Researcher: The target is a cold-shock domain protein from a marine sediment metagenome. Its site spans a strand and several loops, mixing aromatic and charged side chains. The binder is an antibody Fv.

Target: MTELDNDRTGQILWFDPRKGIGFIGRDNGEKDLFVHWSNIDMDGFKTLKPGQIVSFDLGENHRGVQAVQVKIIKDVEDSEDEESKE

Starting heavy (HC) and light (LC) chains: VH: QVQLQQSGPEVVKPGASVKMSCKASGYTFTKYQMHWVRQKPGQGLDWIGYILPAASITDYDEKFKGKATLTSDTSTSTAYMELSSLRSEDTAVYYCARPSSSSDISIFFAYWGQGTLVTVSS VL: DIVMTQSPDSLAVSLGERVTMNCKSSQSLFFSMAGKNALAWYQQKPGQSPKLLIYWASTRASGVPDRFSGSGSGTDFTLTISSVQAEDVAVYYCQQVVDGDTFGGGTKLEIK

The predicted pose of the binder on its target:
Amino acid sequence: MTELDNDRTGQILWFDPRKGIGFIGRDNGEKDLFVHWSNIDMDGFKTLKPGQIVSFDLGENHRGVQAVQVKIIKDVEDSEDEESKE
Amino acid sequence: QVQLQQSGPEVVKPGASVKMSCKASGYTFTKYQMHWVRQKPGQGLDWIGYILPAASITDYDEKFKGKATLTSDTSTSTAYMELSSLRSEDTAVYYCARPSSSSDISIFFAYWGQGTLVTVSS
Amino acid sequence: DIVMTQSPDSLAVSLGERVTMNCKSSQSLFFSMAGKNALAWYQQKPGQSPKLLIYWASTRASGVPDRFSGSGSGTDFTLTISSVQAEDVAVYYCQQVVDGDTFGGGTKLEIK
């Protein structure tokens, strides 16, 4: 754990790169947390993969709490897919 | 070495259903969408839809809603497509396709199955 | 719905000639999630599955010869083969992925 507390880290459960939406699971017993691509802090194509560990802040809109300032802090394990060039 | 192995050709009568498979190997099945594409004889490519196996989330092109049903079995790394109420105009090769491995390009189809020919004939 | 129109329907050229083919979309292909044009080109040789050639309008996929290049933005895109080889006989399809997926009708390349 890098210094971030459990309330501000989680694991990507799924993300749909076509719709730009997904959910973050949290081990601290909190509800799964919605993420929209516009709140992902990265260069290039703003997308996530299941299994990535992310940090985030909590934001609120009229529909409830969502993740904002989402950053990948641990990528998924390298796989045969990561070795392939496209 | 990503591989997508599709089930063999099908010959069916009008009104029947068919369920075809796309068995994936060489990667973590749940990390990527699986897309399906139709190609009628002598014609171009039609996108059907996708499944995201991690959550069993599907989306379909409007013209295939009610025609195609996408499912998967993560224990066997296999995606399925069922086509219902088949007509002669559904005769086509059906491909499964998977996006590229890199997160940066995860919406373009780098890997394709060999296709399943479905022939709808009396 | 985004309509994709390719031209010409077919081409017949001599070995070594430069070939261009066009793909036009009814709407801009700018994809805000990536800040790029979500346009791909595929090659389908006779009897084979499609093969990804170009993505993000102009980036060559791995293993694609540098005689293939893509250009364009917004609604107008071009695939160029700088010096056609015998193995380039295929149908070439463009694809948008901004809103669902739509393929163009294809351009058939033949060697005369």

Modeller: All structures and binding outcomes here are computed predictions, with nothing measured experimentally. Numbering is sequential along each chain, and residues without HC or LC belong to the target.

Researcher: What does HC Tyr32His/Tyr50Phe/Ile105Val/Ser106Leu do to binding?

Modeller: It weakens predicted binding. HC Leu106 settles against Pro17, Phe45 and Thr47, but HC Phe50 lacks the hydroxyl that bonded to Asp16, a plausible cost. HC His32 bonds to Asp78 where tyrosine reached Asp81. We keep the starting design.

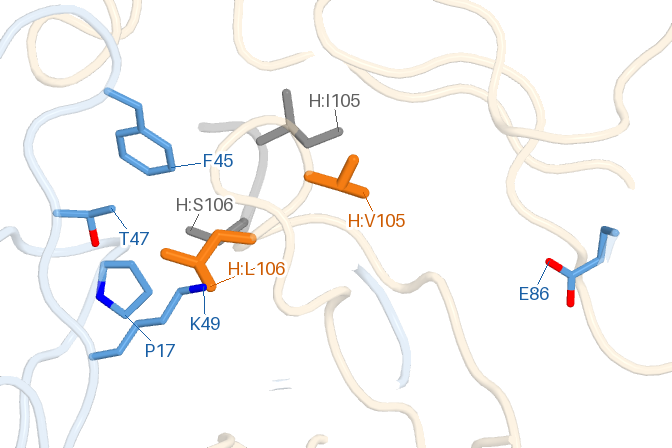
HC Ser106Leu/Ile105Val near Pro17, Phe45 and Thr47, with old side chains gray, new ones orange and target residues blue. Throughout, dashed lines are the polar contacts of just the one model drawn; only those that persist from model to model count as bonds in the text.

Researcher: Weaker or stronger: the binder with HC Gln33Asp and LC Met33Ala?

Modeller: Stronger in the prediction, so it becomes the running best. HC Asp33 gives up a hydrogen bond to Asp16. LC Ala33 loses Pro17 and Gly20 but keeps Trp37, Phe45 and its backbone bond to Lys46. A new salt bridge from HC Lys31 to Asp78 may help.

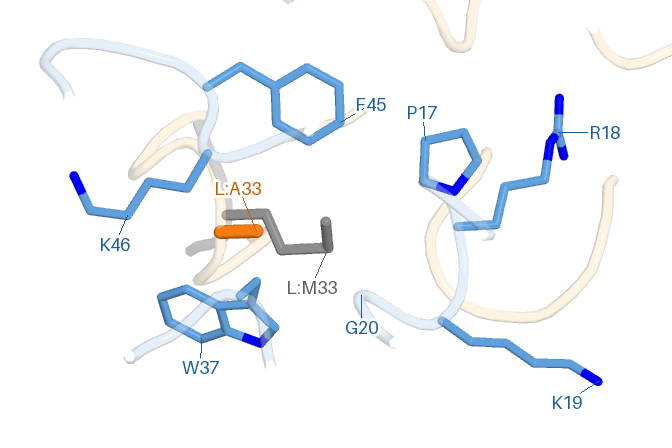
LC Met33Ala near Pro17, Trp37, Phe45 and Lys46.

Researcher: Rate HC Asp59Gln/Phe109Tyr as positive, negative, or null for affinity.

Modeller: Null is the prediction, so neither is kept. HC Gln59 replaces the salt bridge to Lys19 with a hydrogen bond and packing, suggesting the charge is dispensable. Either ring at HC 109 only grazes Arg18.

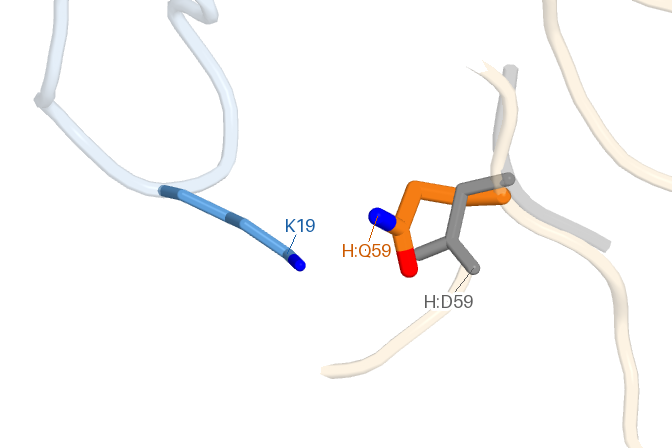
HC Asp59Gln beside Lys19.

Researcher: Up, down, or flat: how do HC Lys31Arg/Ile57Leu/Ser103Ala and LC Ser32Ala affect binding?

Modeller: Up, as modelled, giving a new running best. HC Arg31 keeps the Asp78 bridge, bonds to the Pro50 backbone and avoids lysine's close charge clash with Lys49. HC Asp33 and HC His35 also engage Arg18. The other substitutions change contacts little, though none is tested alone.

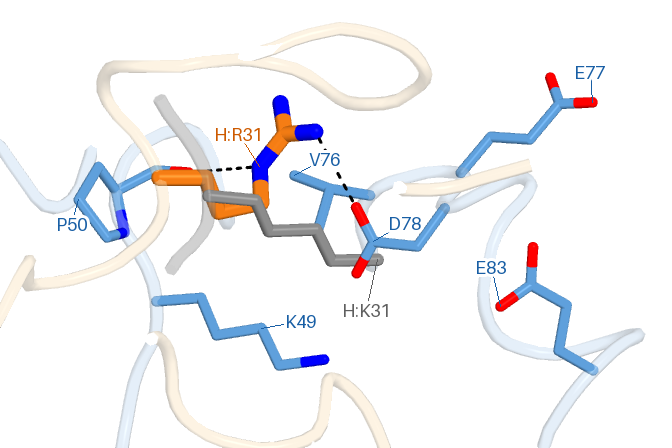
HC Lys31Arg among Lys49, Pro50, Val76 and Asp78.

Researcher: True or false: LC Val97Leu/Asp101Pro makes the binder weaker.

Modeller: False; predicted binding barely shifts, and the running best stands. Arg18 loses its salt bridge to LC Asp101, packing against LC Val97 and a backbone bond with HC Ile107. The contacts don't explain why this costs so little.

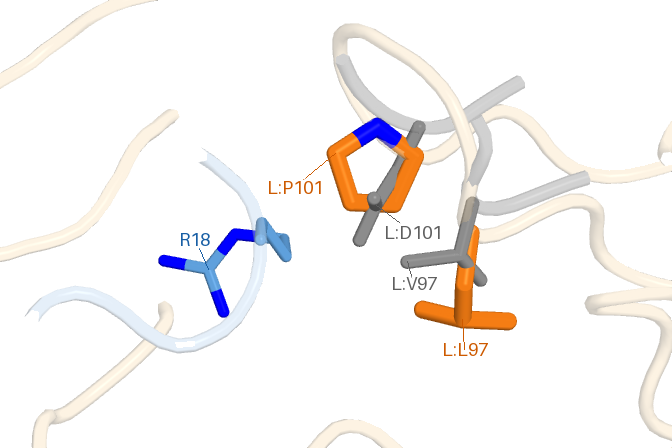
LC Asp101Pro/Val97Leu around Arg18.

Researcher: What do HC Tyr32His/Ala103Arg and LC Ala32Glu/Ala33Met do to binding?

Modeller: Nothing notable is predicted, so they are dropped. HC Arg103 bonds to the Asp43 and Phe45 backbones, and LC Met33 regains Pro17 and Gly20. HC His32, however, loses tyrosine's hydrogen bonds to Lys49, Asp78 and Glu80. Gains and losses may cancel.

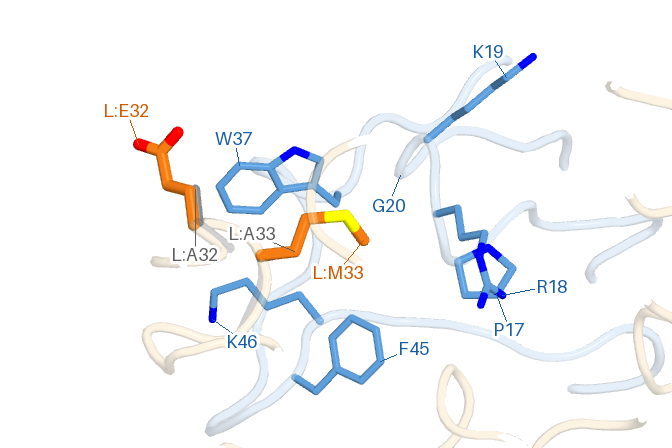
LC Ala33Met/Ala32Glu near Pro17, Gly20, Trp37 and Phe45.

Researcher: Weaker or stronger with HC Arg31Pro/Asp33Gly/Tyr50Lys and LC Val97Arg?

Modeller: Much weaker in the model, with a shifted pose, so we discard it. HC Pro31 and HC Gly33 forfeit salt bridges to Asp78 and Arg18, while LC Arg97 puts positive charge beside Arg18. These probably outweigh the new bridge from HC Lys50 to Asp16.

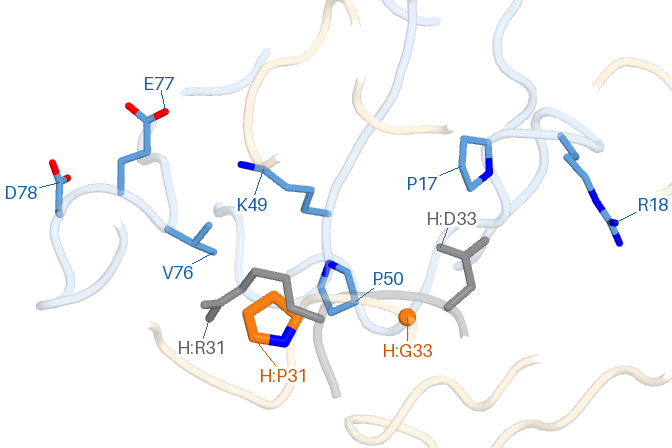
HC Arg31Pro/Asp33Gly near Arg18, Pro50 and Asp78.

Researcher: Is HC Tyr27Trp/Asp59Asn/Ala103Val positive, negative, or null for affinity?

Modeller: Most likely null, by the prediction; nothing carries forward. HC Trp27 makes no lasting contact, and HC Val103 only brushes the target. HC Asn59 loses the Lys19 bridge, again suggesting that pairing is optional.

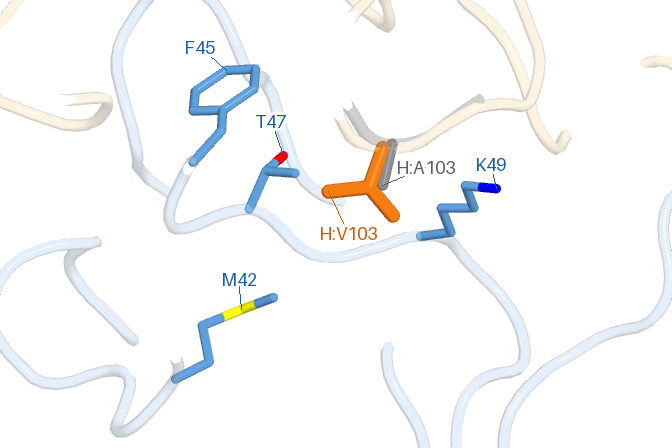
HC Ala103Val near Met42, Phe45, Thr47 and Lys49.

Researcher: Up, down, or flat for HC Tyr32Thr/Leu57Ile/Ile107Val and LC Ala34Lys?

Modeller: Predicted binding goes sharply down, so the running best stays. HC Thr32 loses all of tyrosine's contacts, presumably being too short. LC Lys34 puts a charge by hydrophobic Phe45, another possible cost. HC Ile57 and HC Val107 retain their predecessors' contacts.

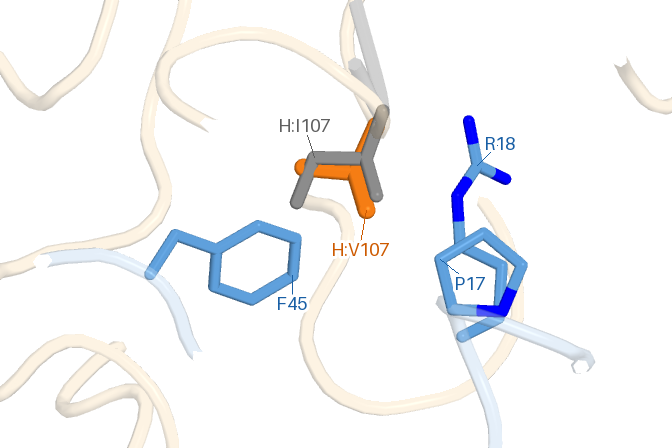
HC Ile107Val against Pro17, Arg18 and Phe45.

Researcher: True or false: LC Ala34Tyr/Asp101His weakens binding.

Modeller: True, it is predicted far weaker and is set aside. No reliable pose emerges, so new contacts are unknown. Since LC Asp101 was replaced earlier without evident cost, I suspect tyrosine crowds Phe45 where alanine fitted, though histidine could also contribute.

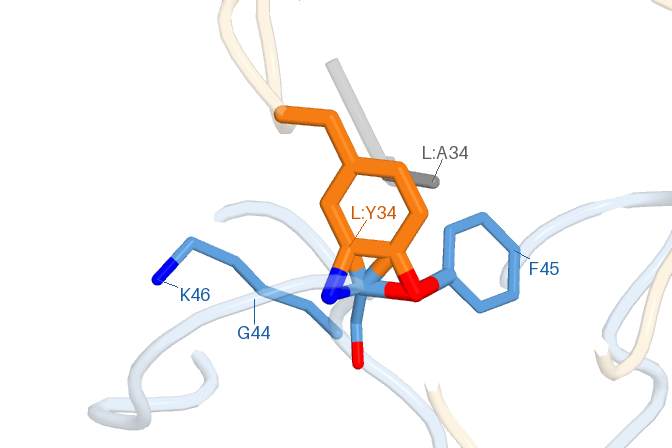
LC Ala34Tyr with Gly44, Phe45 and Lys46.

Researcher: What does HC Leu57Phe/Asp59Val/Ile107Tyr do to binding?

Modeller: It greatly weakens predicted binding and is not kept. The model cannot place this variant with confidence. Rings may be too bulky where HC Leu57 met Trp14 and HC Ile107 met Pro17 and Phe45, and valine cannot pair with Lys19.

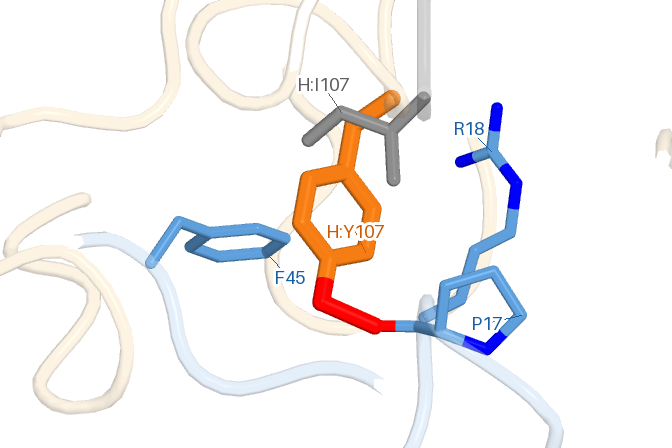
HC Ile107Tyr with Pro17, Arg18 and Phe45.

Researcher: Weaker or stronger with HC Pro53Val/Ser100Gly and LC Asn37Asp?

Modeller: Stronger, as computed, making this the running best. None of these positions holds a steady contact before or after. HC Leu52 gains Phe15 and HC Ala54 gains Trp14, while HC Asp33 and HC His35 lose polar bonds to Arg18. The benefit is probably indirect, perhaps through loop shape.

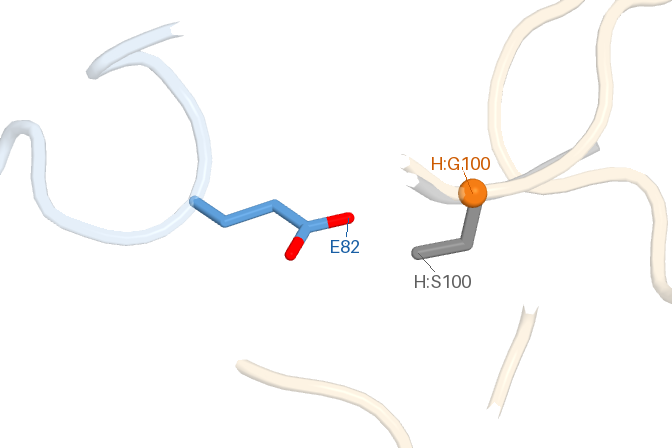
HC Ser100Gly with Glu82.

Researcher: Rate HC Tyr32Leu/Ile107Gln for affinity: positive, negative, or null?

Modeller: Negative in the prediction, so we move on without it. HC Gln107 adds a hydrogen bond to Arg18 but loses Pro17, suggesting this spot prefers a nonpolar side chain. HC Tyr32 was by now only lightly engaged, as is its replacement.

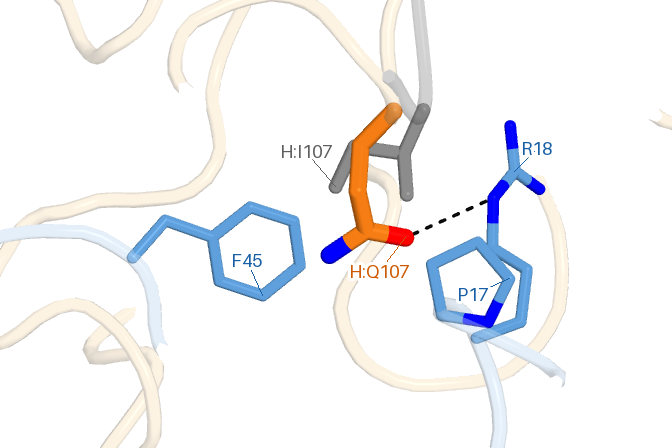
HC Ile107Gln beside Pro17, Arg18 and Phe45.

Researcher: Up, down, or flat with HC Leu52Ile/Ser106Phe and LC Ala34Leu?

Modeller: Down, as modelled; the running best is unchanged. HC Phe106 gains packing on Pro17, Thr47 and Lys49, and LC Leu34 adds Gly44. But HC Ile52 loses Phe15, and HC Ala54 leaves Trp14. The added bulk may unsettle the fit along that strand.

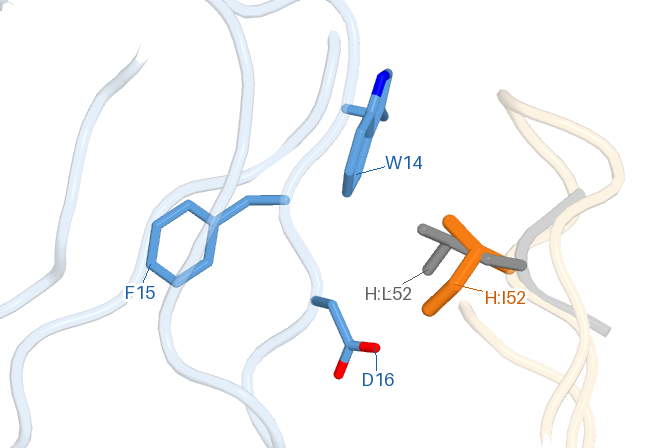
HC Leu52Ile along Trp14, Phe15 and Asp16.

Researcher: True or false: HC Gly100Leu/Ser101His makes the binder weaker.

Modeller: True, much weaker by prediction, so neither stays. The backbone bond from HC 101 to Lys49 disappears, the pose moves, and HC Arg31 comes away from Lys49 and Val76. This stretch of loop probably lacks room for large side chains.

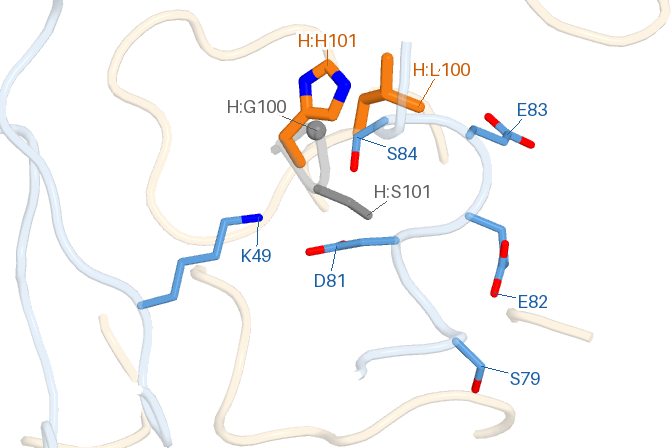
HC Ser101His/Gly100Leu near Lys49, Asp81 and Glu82.

Researcher: What do HC Ser101Gly/Ala103Gly/Ile105Leu and LC Ala32Ser do to binding?

Modeller: Predicted binding holds steady, and they are not adopted. HC Gly101 keeps the Lys49 bond, which needs only backbone. LC Ser32 still meets Trp37, while HC Gly103 and HC Leu105 remain peripheral.

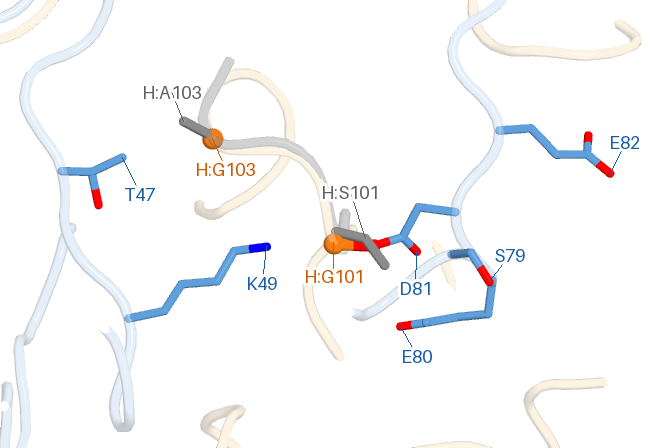
HC Ser101Gly/Ala103Gly near Thr47 and Lys49.

Researcher: Which design is best overall?

Modeller: The one carrying HC Lys31Arg/Gln33Asp/Pro53Val/Ile57Leu/Ser100Gly/Ser103Ala and LC Ser32Ala/Met33Ala/Asn37Asp. Its interface is confidently modelled, and it is predicted to bind far better than the start.

Its sequence: VH: QVQLQQSGPEVVKPGASVKMSCKASGYTFTRYDMHWVRQKPGQGLDWIGYILVAASLTDYDEKFKGKATLTSDTSTSTAYMELSSLRSEDTAVYYCARPGSSADISIFFAYWGQGTLVTVSS VL: DIVMTQSPDSLAVSLGERVTMNCKSSQSLFFAAAGKDALAWYQQKPGQSPKLLIYWASTRASGVPDRFSGSGSGTDFTLTISSVQAEDVAVYYCQQVVDGDTFGGGTKLEIK

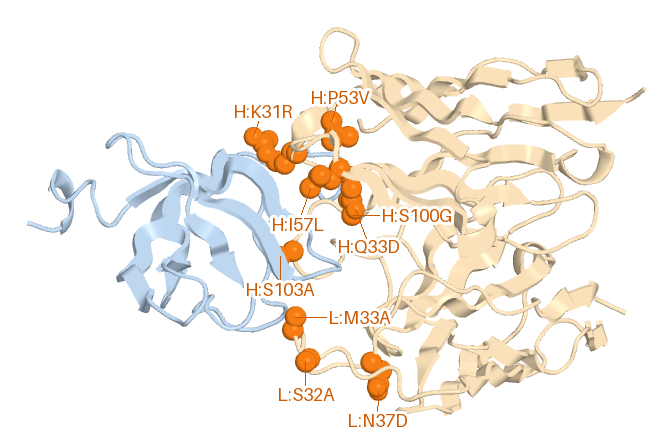
The whole final complex, with the target pale blue, the binder pale orange and side chains that differ from the start as orange spheres.

Researcher: What does this target want from a binder?

Modeller: The predictions favor compact nonpolar packing on its aromatics, though substitutions came in groups, so individual preferences are inferred. HC Leu52, Ala54, Ala55 and Leu57 cover the target's Trp14. LC Ala32 and Ala33 meet its Trp37, while LC Phe31, Ala33, Ala34 and Trp56 surround its Phe45. HC Ile107 spans Pro17, Arg18 and Phe45.

For polar contacts, they favor HC Tyr50 bonding to Asp16, HC Arg31 reaching the Pro50 backbone, and backbone bonds from HC 101 to Lys49, HC 107 to Arg18 and LC 33 to Lys46. The salt bridges from HC Asp59 and LC Asp101 appear more expendable.

They argue against enlarging LC Ala34, putting bulk at HC 100 and 101, replacing HC Ile107 or HC Tyr50, and placing positive charge beside Arg18.